# Shaping a minibinder for a plasmid stabilization protein

Our target is a plasmid stabilization protein from Verrucomicrobiaceae, or possibly one domain of it.

Target sequence: MLPAVFHQEAIQELEEAVVWYAERSPRVAARFQEAIEAGVRSAQEHPERHAFLRQTGKRAVRLDRYPYLIVYEQHPGHIWINAIAHEKRHPDYWLGREL

We begin with a 94-residue minibinder: MSPLEELKREFRAAKEVAREAAYASLPDPGLRERAIENGAVPAQPDPEIRELLPEIFILIVEIRKNGEADPESPRIREARRAIRRLVELARRLQ

Co-folded model of the target and the binder:
């Protein structure tokens, strides 16, 4: 299982999304966090499994019950998580996030 | 300082201890060095830390949302205990 490393802005996006859900329902926020953790683990265990996002060169884990993507790249020895992105936002703002 | 602001400060400090532990868990020293230099955040390797982080976030949001100001309120006490547990776990990993 490859280690995963988040871009600074990606971790901030995750925290903001958790806060947004928790303002509405603590239980939904807990389920969202569990979905994110499962998605990150899936990318760590099987980085080739997830499809490329068209026109970006990056892969994404799509969350089943939430309108969010875990946007990542596979590198030698780790995965780089570019964004925890709402699926309706245009990718321009995270395309340049590199380690 | 209000109990909420104190909790937020303590949680930030606890997150930094957990982040240090996460950096130490990266097997490649070159990756670790680049991640630290660029402010990148490794995924937490410890499952109990992964559970505590969102739990504390949610408690703090609820404390703020309800305007809880009594330092002895059950939720404030619960948040404080969870933060202490987070620090304890993170220090053991180092």

The site spans two target helices and the neighboring strands. The binder's third helix lies across the helices, while its second helix and the following loop meet the strands. In that loop, binder V41 and A43 make backbone hydrogen bonds with target F6 and A4.

All structures and binding effects here come from computation, with nothing measured in the laboratory. Each step adds mutations to the parent sequence, the best design up to that point.

## L31F+P42E

Which direction does the affinity move with L31F+P42E? Sharply downward, by prediction.

In the parent, binder L31 rests against target V5 and H78, and P42 grazes target A4 and V5. The variant cannot be placed reliably on the target. Phenylalanine may be too bulky, or the loop may miss proline's rigidity, but we cannot tell which.

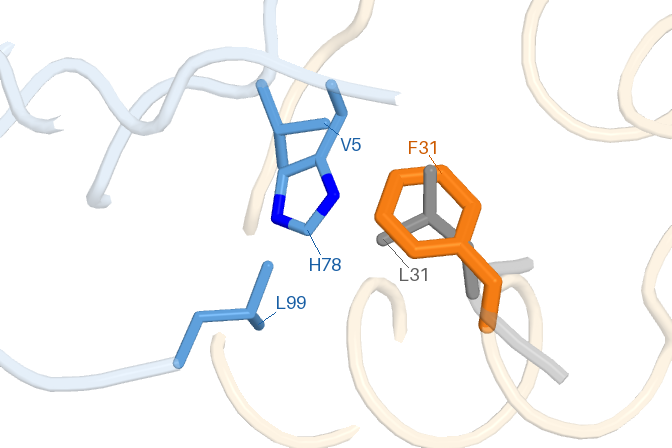
L31F near target V5, H78 and L99, with the old side chain gray, the new one orange and target residues blue. Dashes in these pictures mark polar contacts in a single prediction; some don't hold up in repeat predictions, and the text doesn't count them.

## R34Y+A35D

True or false: R34Y+A35D binds less tightly than the parent sequence. True, and the predicted loss is large.

Binder R34 lightly touches target H78 and L99, and A35 sits near target V5 and L99. No trustworthy arrangement emerges for the variant. A charged aspartate beside those hydrophobic residues could be costly, though the tyrosine may share the blame.

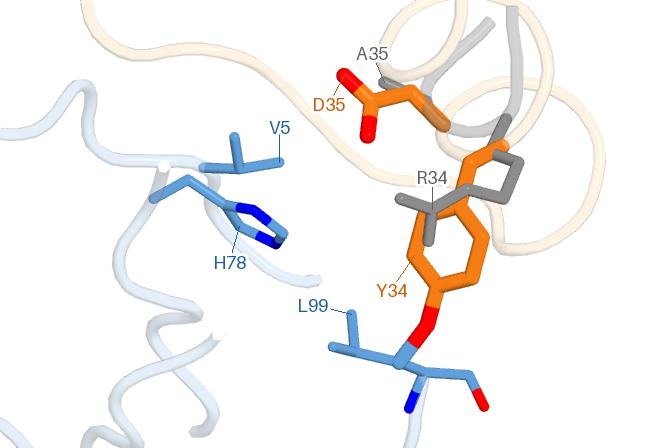
R34Y+A35D beside target V5, H78 and L99.

## G39T+A40V

Does G39T+A40V reduce the affinity? Yes, the predicted affinity falls steeply.

Binder G39 skims target Q8, and A40 sits against target W80. Again the binding geometry becomes uncertain. Both new side chains branch close to the backbone, which might distort the loop just before its hydrogen bonds to the target.

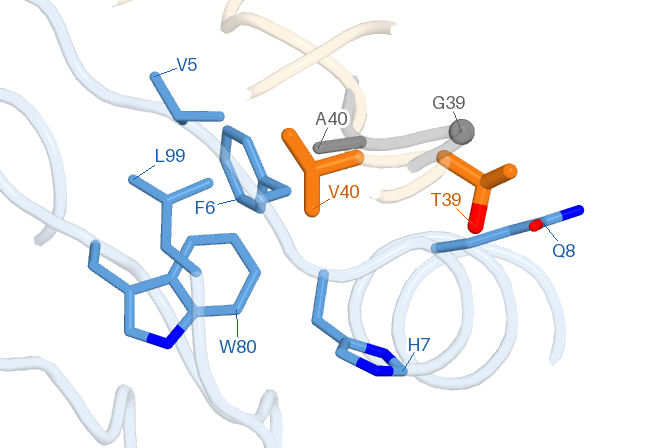
G39T+A40V with target V5, F6, Q8, W80 and nearby residues.

## A35Q+A40Q

Which way does A35Q+A40Q move the affinity? Far downward, in the model.

Binder Q35 only brushes target V5, while Q40 reaches target V5 as well as W80. Binder G39 gains a backbone hydrogen bond to target Q8, but binder L31 loses its hold on target V5 and H78. The longer side chains may be prying the second helix away.

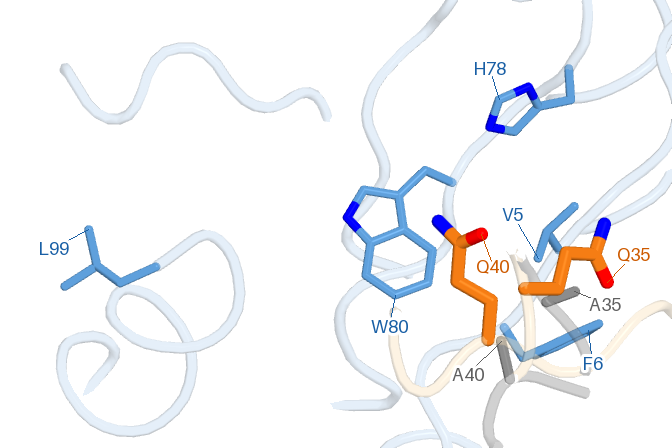
A35Q+A40Q among target V5, F6, H78, W80 and L99.

## A35M+K65R

True or false: A35M+K65R weakens binding. True, it is predicted to bind much less tightly.

Binder M35 presses on target V5 and L99, while binder L31 loses target V5. In the third helix, binder K65 lies against target E23 and hydrogen-bonds to its backbone; arginine gives this up and merely grazes target A22 and P26. Either change could matter.

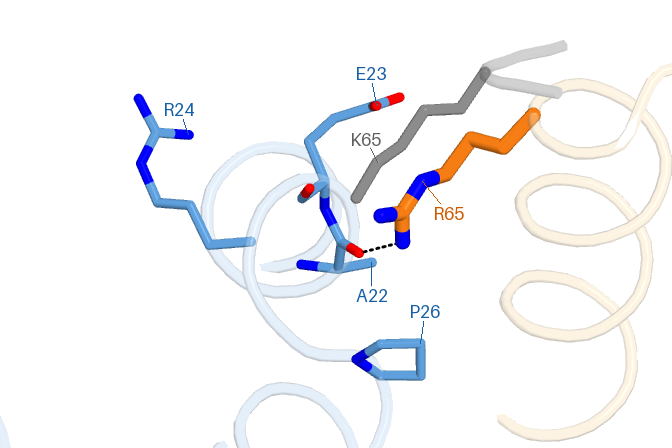
K65R near target A22, E23, R24 and P26.

## N38T+R50L

Does N38T+R50L lower the affinity? No, the predicted affinity seems steady.

Threonine loosens the contact between binder N38 and target L99. Leucine keeps binder R50's contact with target E37 and removes a positive charge near target R41. Binder P54 shifts from target Q33 to A30, and binder E62 leaves target P26. Small gains and losses may cancel, and we keep the parent.

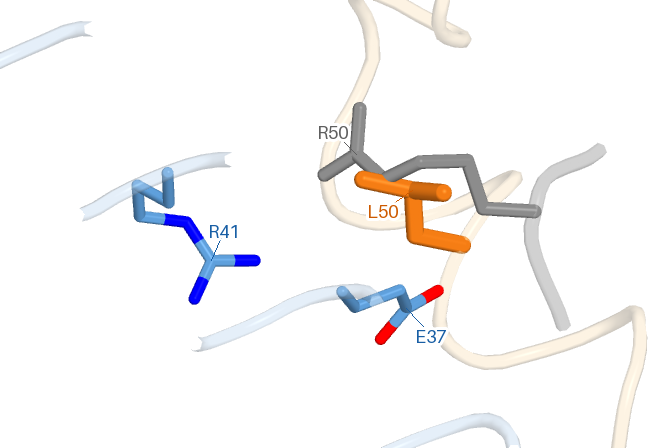
R50L beside target E37 and R41.

## K15Y+A40L

Where does the affinity go with K15Y+A40L? A long way down, by prediction.

Tyrosine trades binder K15's salt bridge with target E15 for a faint touch. Binder L40 spreads over target V5, W80 and L99. Leucine suits those neighbors chemically, so if it is responsible, its size is the likelier problem.

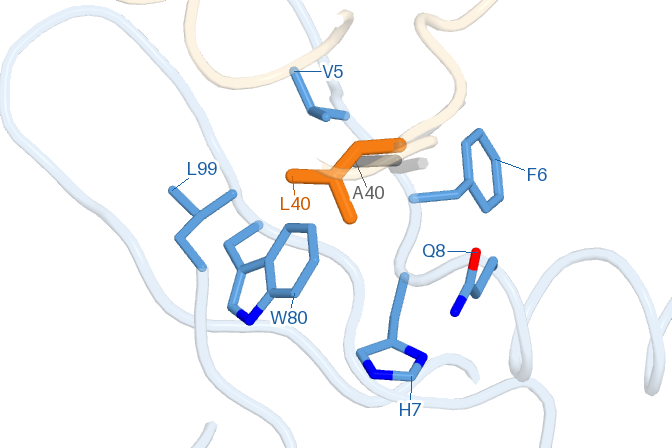
A40L with target V5, W80, L99 and nearby residues.

## A40M+E62D

True or false: A40M+E62D binds less tightly than the parent sequence. True, with a clear predicted loss.

Binder M40 also reaches target V5, W80 and L99, while the shorter D62 loses glutamate's contact with target P26. The drop is milder than in the leucine variant, perhaps because methionine bends more easily, although the accompanying mutations differ.

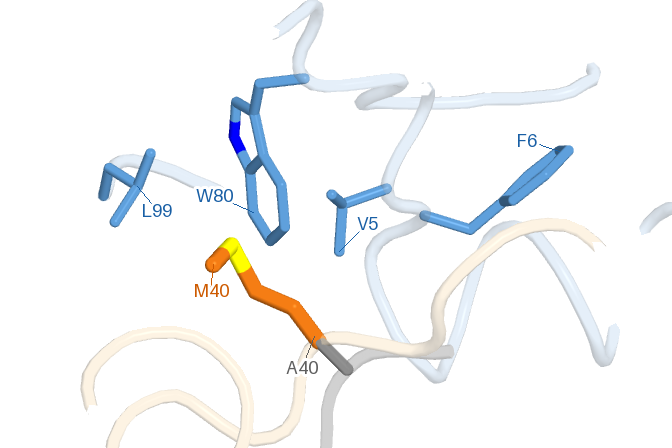
A40M among target V5, F6, W80 and L99.

## A35L+K65M

Does A35L+K65M cost affinity? Yes, a great deal, the model suggests.

Binder L35 settles against target V5 and L99, but binder L31 loses target V5 and binder V41 loses target I11. Binder M65 moves onto target P26, and its side chain cannot supply lysine's hydrogen bond to target E23. As with A35M+K65R, crowding and a lost bond are both plausible causes.

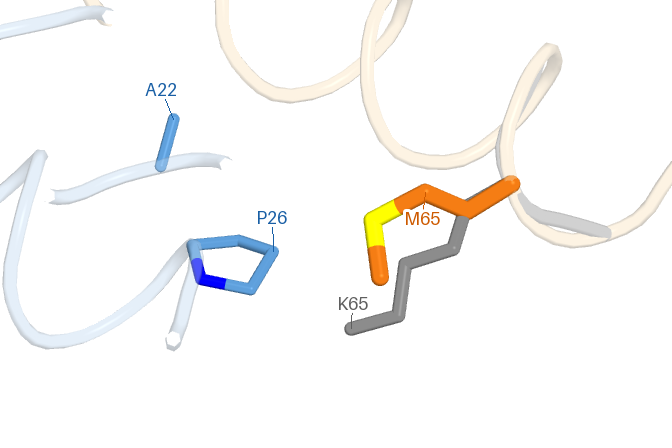
K65M near target A22 and P26, with the old binder superimposed on the new pose.

## R50H+R64A

Which direction does R50H+R64A take the affinity? Nowhere; the prediction stays about where it was.

Binder H50 still meets target E37, without arginine's full charge near target R41. Alanine removes binder R64's salt bridge with target E23, and binder E62 slips off target P26. That bridge appears dispensable, unless histidine compensates. The parent stays.

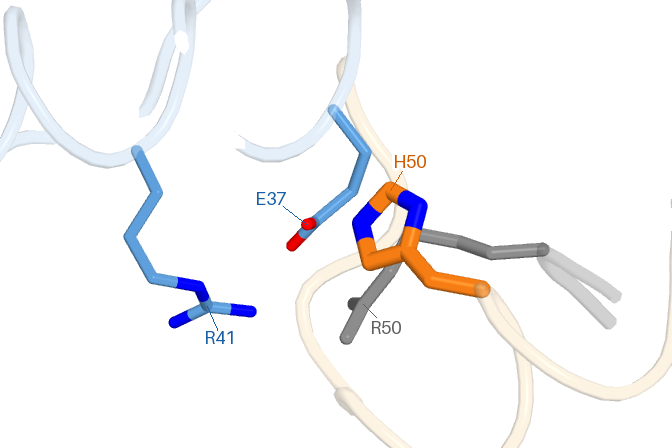
R50H beside target E37 and R41.

## K15L+A69G

True or false: K15L+A69G loosens binding. False; predicted binding is roughly equal.

Binder L15 gives up the salt bridge with target E15, and binder V41 loses target I11. Binder position 69 has no lasting target contact as either alanine or glycine. This salt bridge also seems to add little, perhaps because water competes for the charges.

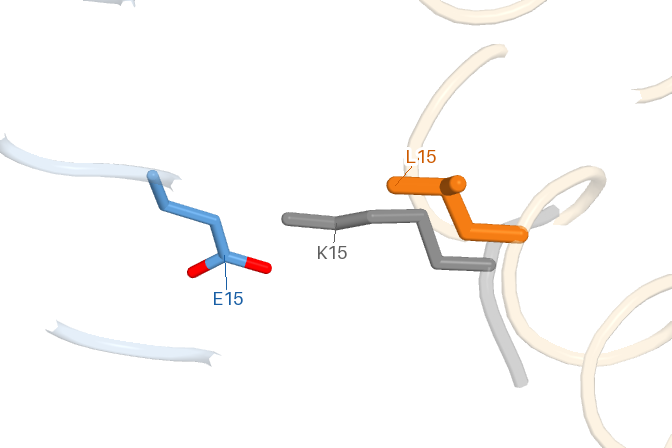
K15L opposite target E15.

## K15L+A40G

Does K15L+A40G reduce the affinity? No, the computed affinity holds about level.

The bridge to target E15 disappears again, and binder G40 only skims target V5, F6 and W80. Shrinking position 40 is tolerated, so leaving room seems more important than touching W80. Both K15L results also point toward A40L as the likelier culprit in K15Y+A40L. The parent is unchanged.

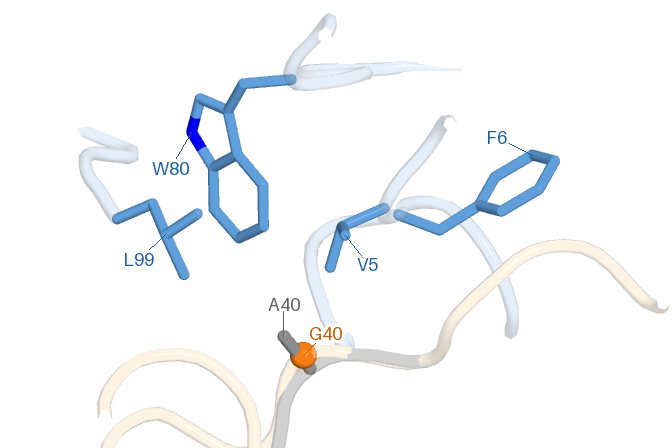
A40G with target V5, F6, W80 and L99.

## R34W+A40V

How does the affinity move with R34W+A40V? Steeply downward, by prediction.

Binder W34 lies against target W80 and L99, closer contact than arginine makes, and binder V40 meets target V5 and W80. Once more, binder L31 loses target V5. Added bulk may displace the helix, though neither mutation is tested alone.

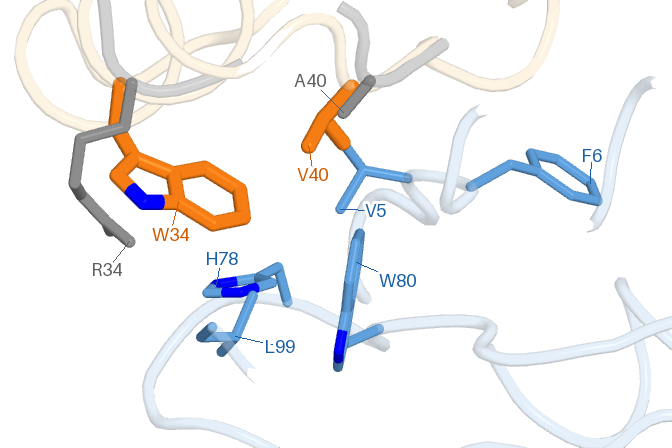
R34W+A40V among target V5, F6, H78, W80 and L99.

## A40I+P54T

True or false: A40I+P54T binds less tightly than the parent sequence. True, and by a wide predicted margin.

Binder I40 adds target V5 to its W80 contact, T54 touches target A30 as well as Q33, and binder L26 reaches target V5. These additions do not explain the decline, but it fits the pattern that every variant enlarging position 40 has fared worse.

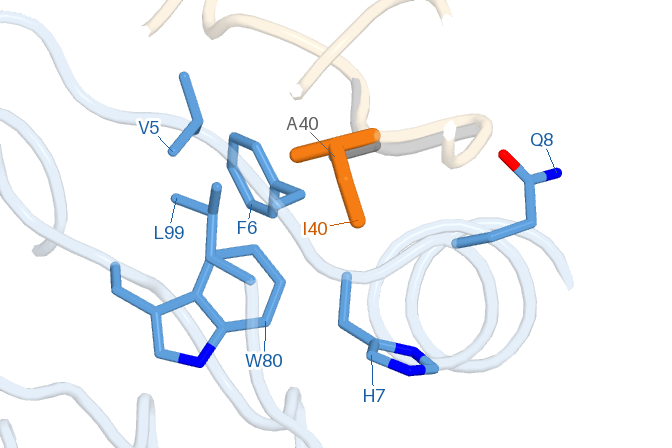
A40I with target V5, F6, W80 and nearby residues.

## K15R+P54E

Does K15R+P54E weaken the affinity? No, the predicted affinity increases.

Binder R15 preserves the salt bridge with target E15. Binder E54 keeps proline's contact with target Q33, despite bringing a negative charge near target E37. The contacts offer no clear reason for the gain. Replacing proline could steady the third helix, or arginine could pair better with glutamate. We carry both mutations into the new parent sequence.

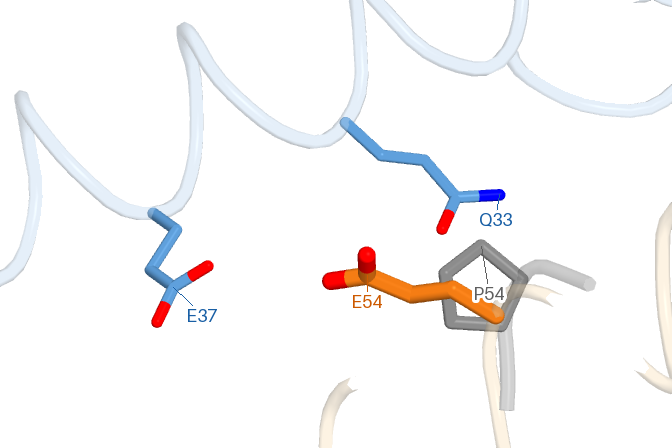
P54E beside target Q33 and E37.

## A40P+I58K

Which direction does the affinity take with A40P+I58K? Strongly downward, in the prediction.

The model finds no dependable placement for this variant. Proline restricts the backbone where binder A40 meets target W80. Lysine puts a charge where binder I58 nestles against the nonpolar target P26, A29 and A30. Either could disrupt the fit.

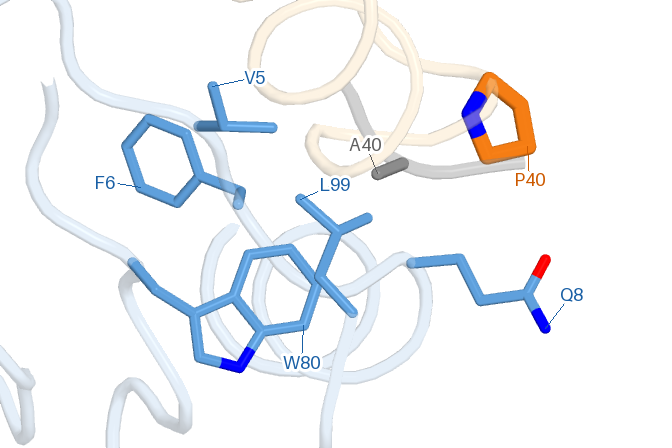
A40P near target V5, F6, Q8, W80 and L99, with the variant superimposed on the earlier design's pose.

## A43W+F57L

True or false: A43W+F57L binds less tightly than the parent sequence. False; it is predicted to bind more tightly.

Binder W43 keeps alanine's backbone hydrogen bond and contact with target A4, and extends to target F6, L14, E37 and V40. Binder L57 touches target E15, V18 and V19, just as F57 does in the current parent. Tryptophan filling a largely hydrophobic pocket is the likelier source of the gain, although leucine may contribute. Both join the parent sequence.

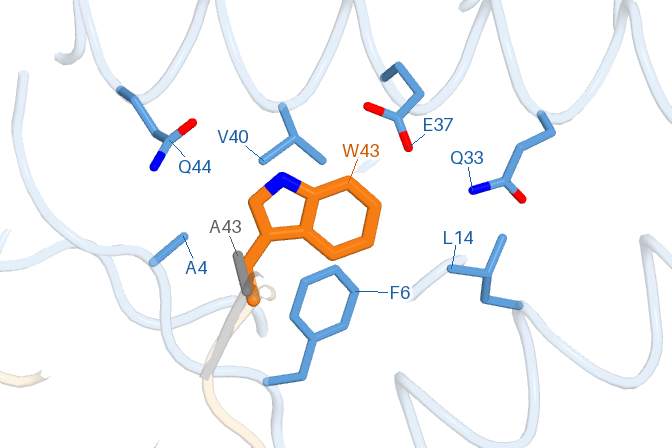
A43W with target A4, F6, L14, E37, V40 and nearby residues.

## P27L+G39A

Does P27L+G39A reduce the affinity? No, it seems steady in the model.

Leucine loses binder P27's contact with target P3, while binder A39 brushes target Q8 as glycine does. The P3 contact appears minor, and position 39 seems to have room for a methyl group. We retain the parent.

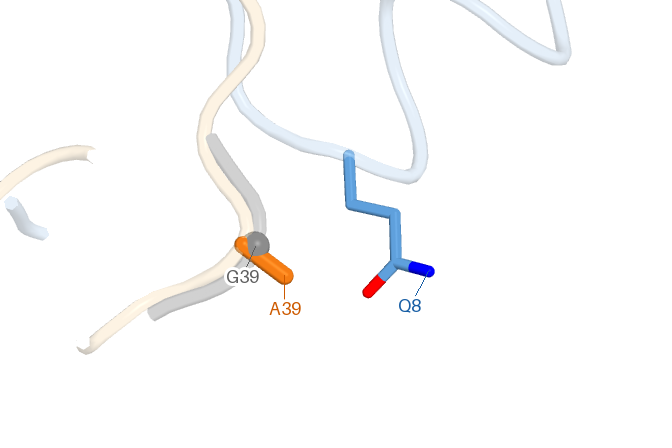
G39A beside target Q8.

## N38W+L57Y

Which way does the affinity go with N38W+L57Y? Downward, by prediction.

Binder W38 touches target L99, as asparagine does. Binder Y57 gains a hydrogen bond to target E15 but loses leucine's contacts with target V18 and V19. An exposed hydrogen bond may be poor payment for hydrophobic packing, though the bulky tryptophan could also hurt.

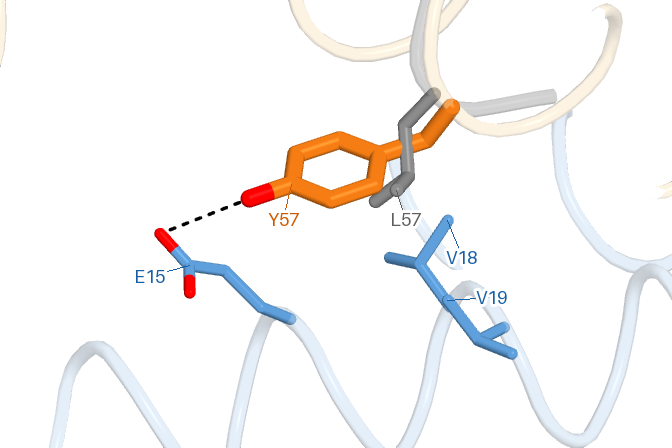
L57Y near target E15, V18 and V19.

## What this target wants

The best design carries K15R+A43W+P54E+F57L. It is predicted to bind more tightly than the starting design, with a confidently modelled interface.

Final sequence: MSPLEELKREFRAAREVAREAAYASLPDPGLRERAIENGAVPWQPDPEIRELLEEILILIVEIRKNGEADPESPRIREARRAIRRLVELARRLQ

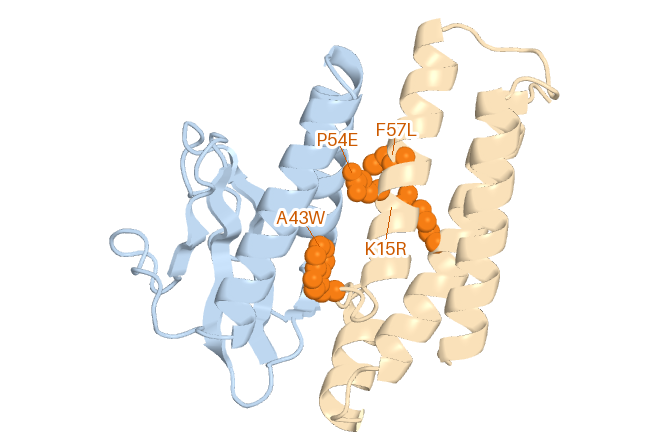
The final complex, with the target pale blue, the binder pale orange and side chains that differ from the start as orange spheres.

The predictions favor a binder loop that lies close along the target strand, with backbone hydrogen bonds from binder 41 and 43 to target F6 and A4. They favor tryptophan at binder 43, reaching toward target F6, L14 and V40, but only alanine or glycine at binder 40. Alanine at binder 35 also looks safest. Bulk at 35 or 40 accompanies weaker predicted binding even when it adds contacts, though always alongside another mutation.

Along the third helix, the predictions favor nonpolar side chains: leucine at binder 57 over target V18 and V19, isoleucine at 58 against target P26, A29 and A30, and valine at 61 against target V19, A22 and E23. Variants with tyrosine at 57 or lysine at 58 fare worse. Binder K65, bonded to the backbone of target E23, and binder L31, against target H78, also look worth keeping.

Binder R15 and E54 are favored as a pair, while the salt bridges from binder 15 and 64 appear optional. Overall, the predictions favor filling the hydrophobic space beside binder 43 and avoiding crowding around target V5, W80 and L99.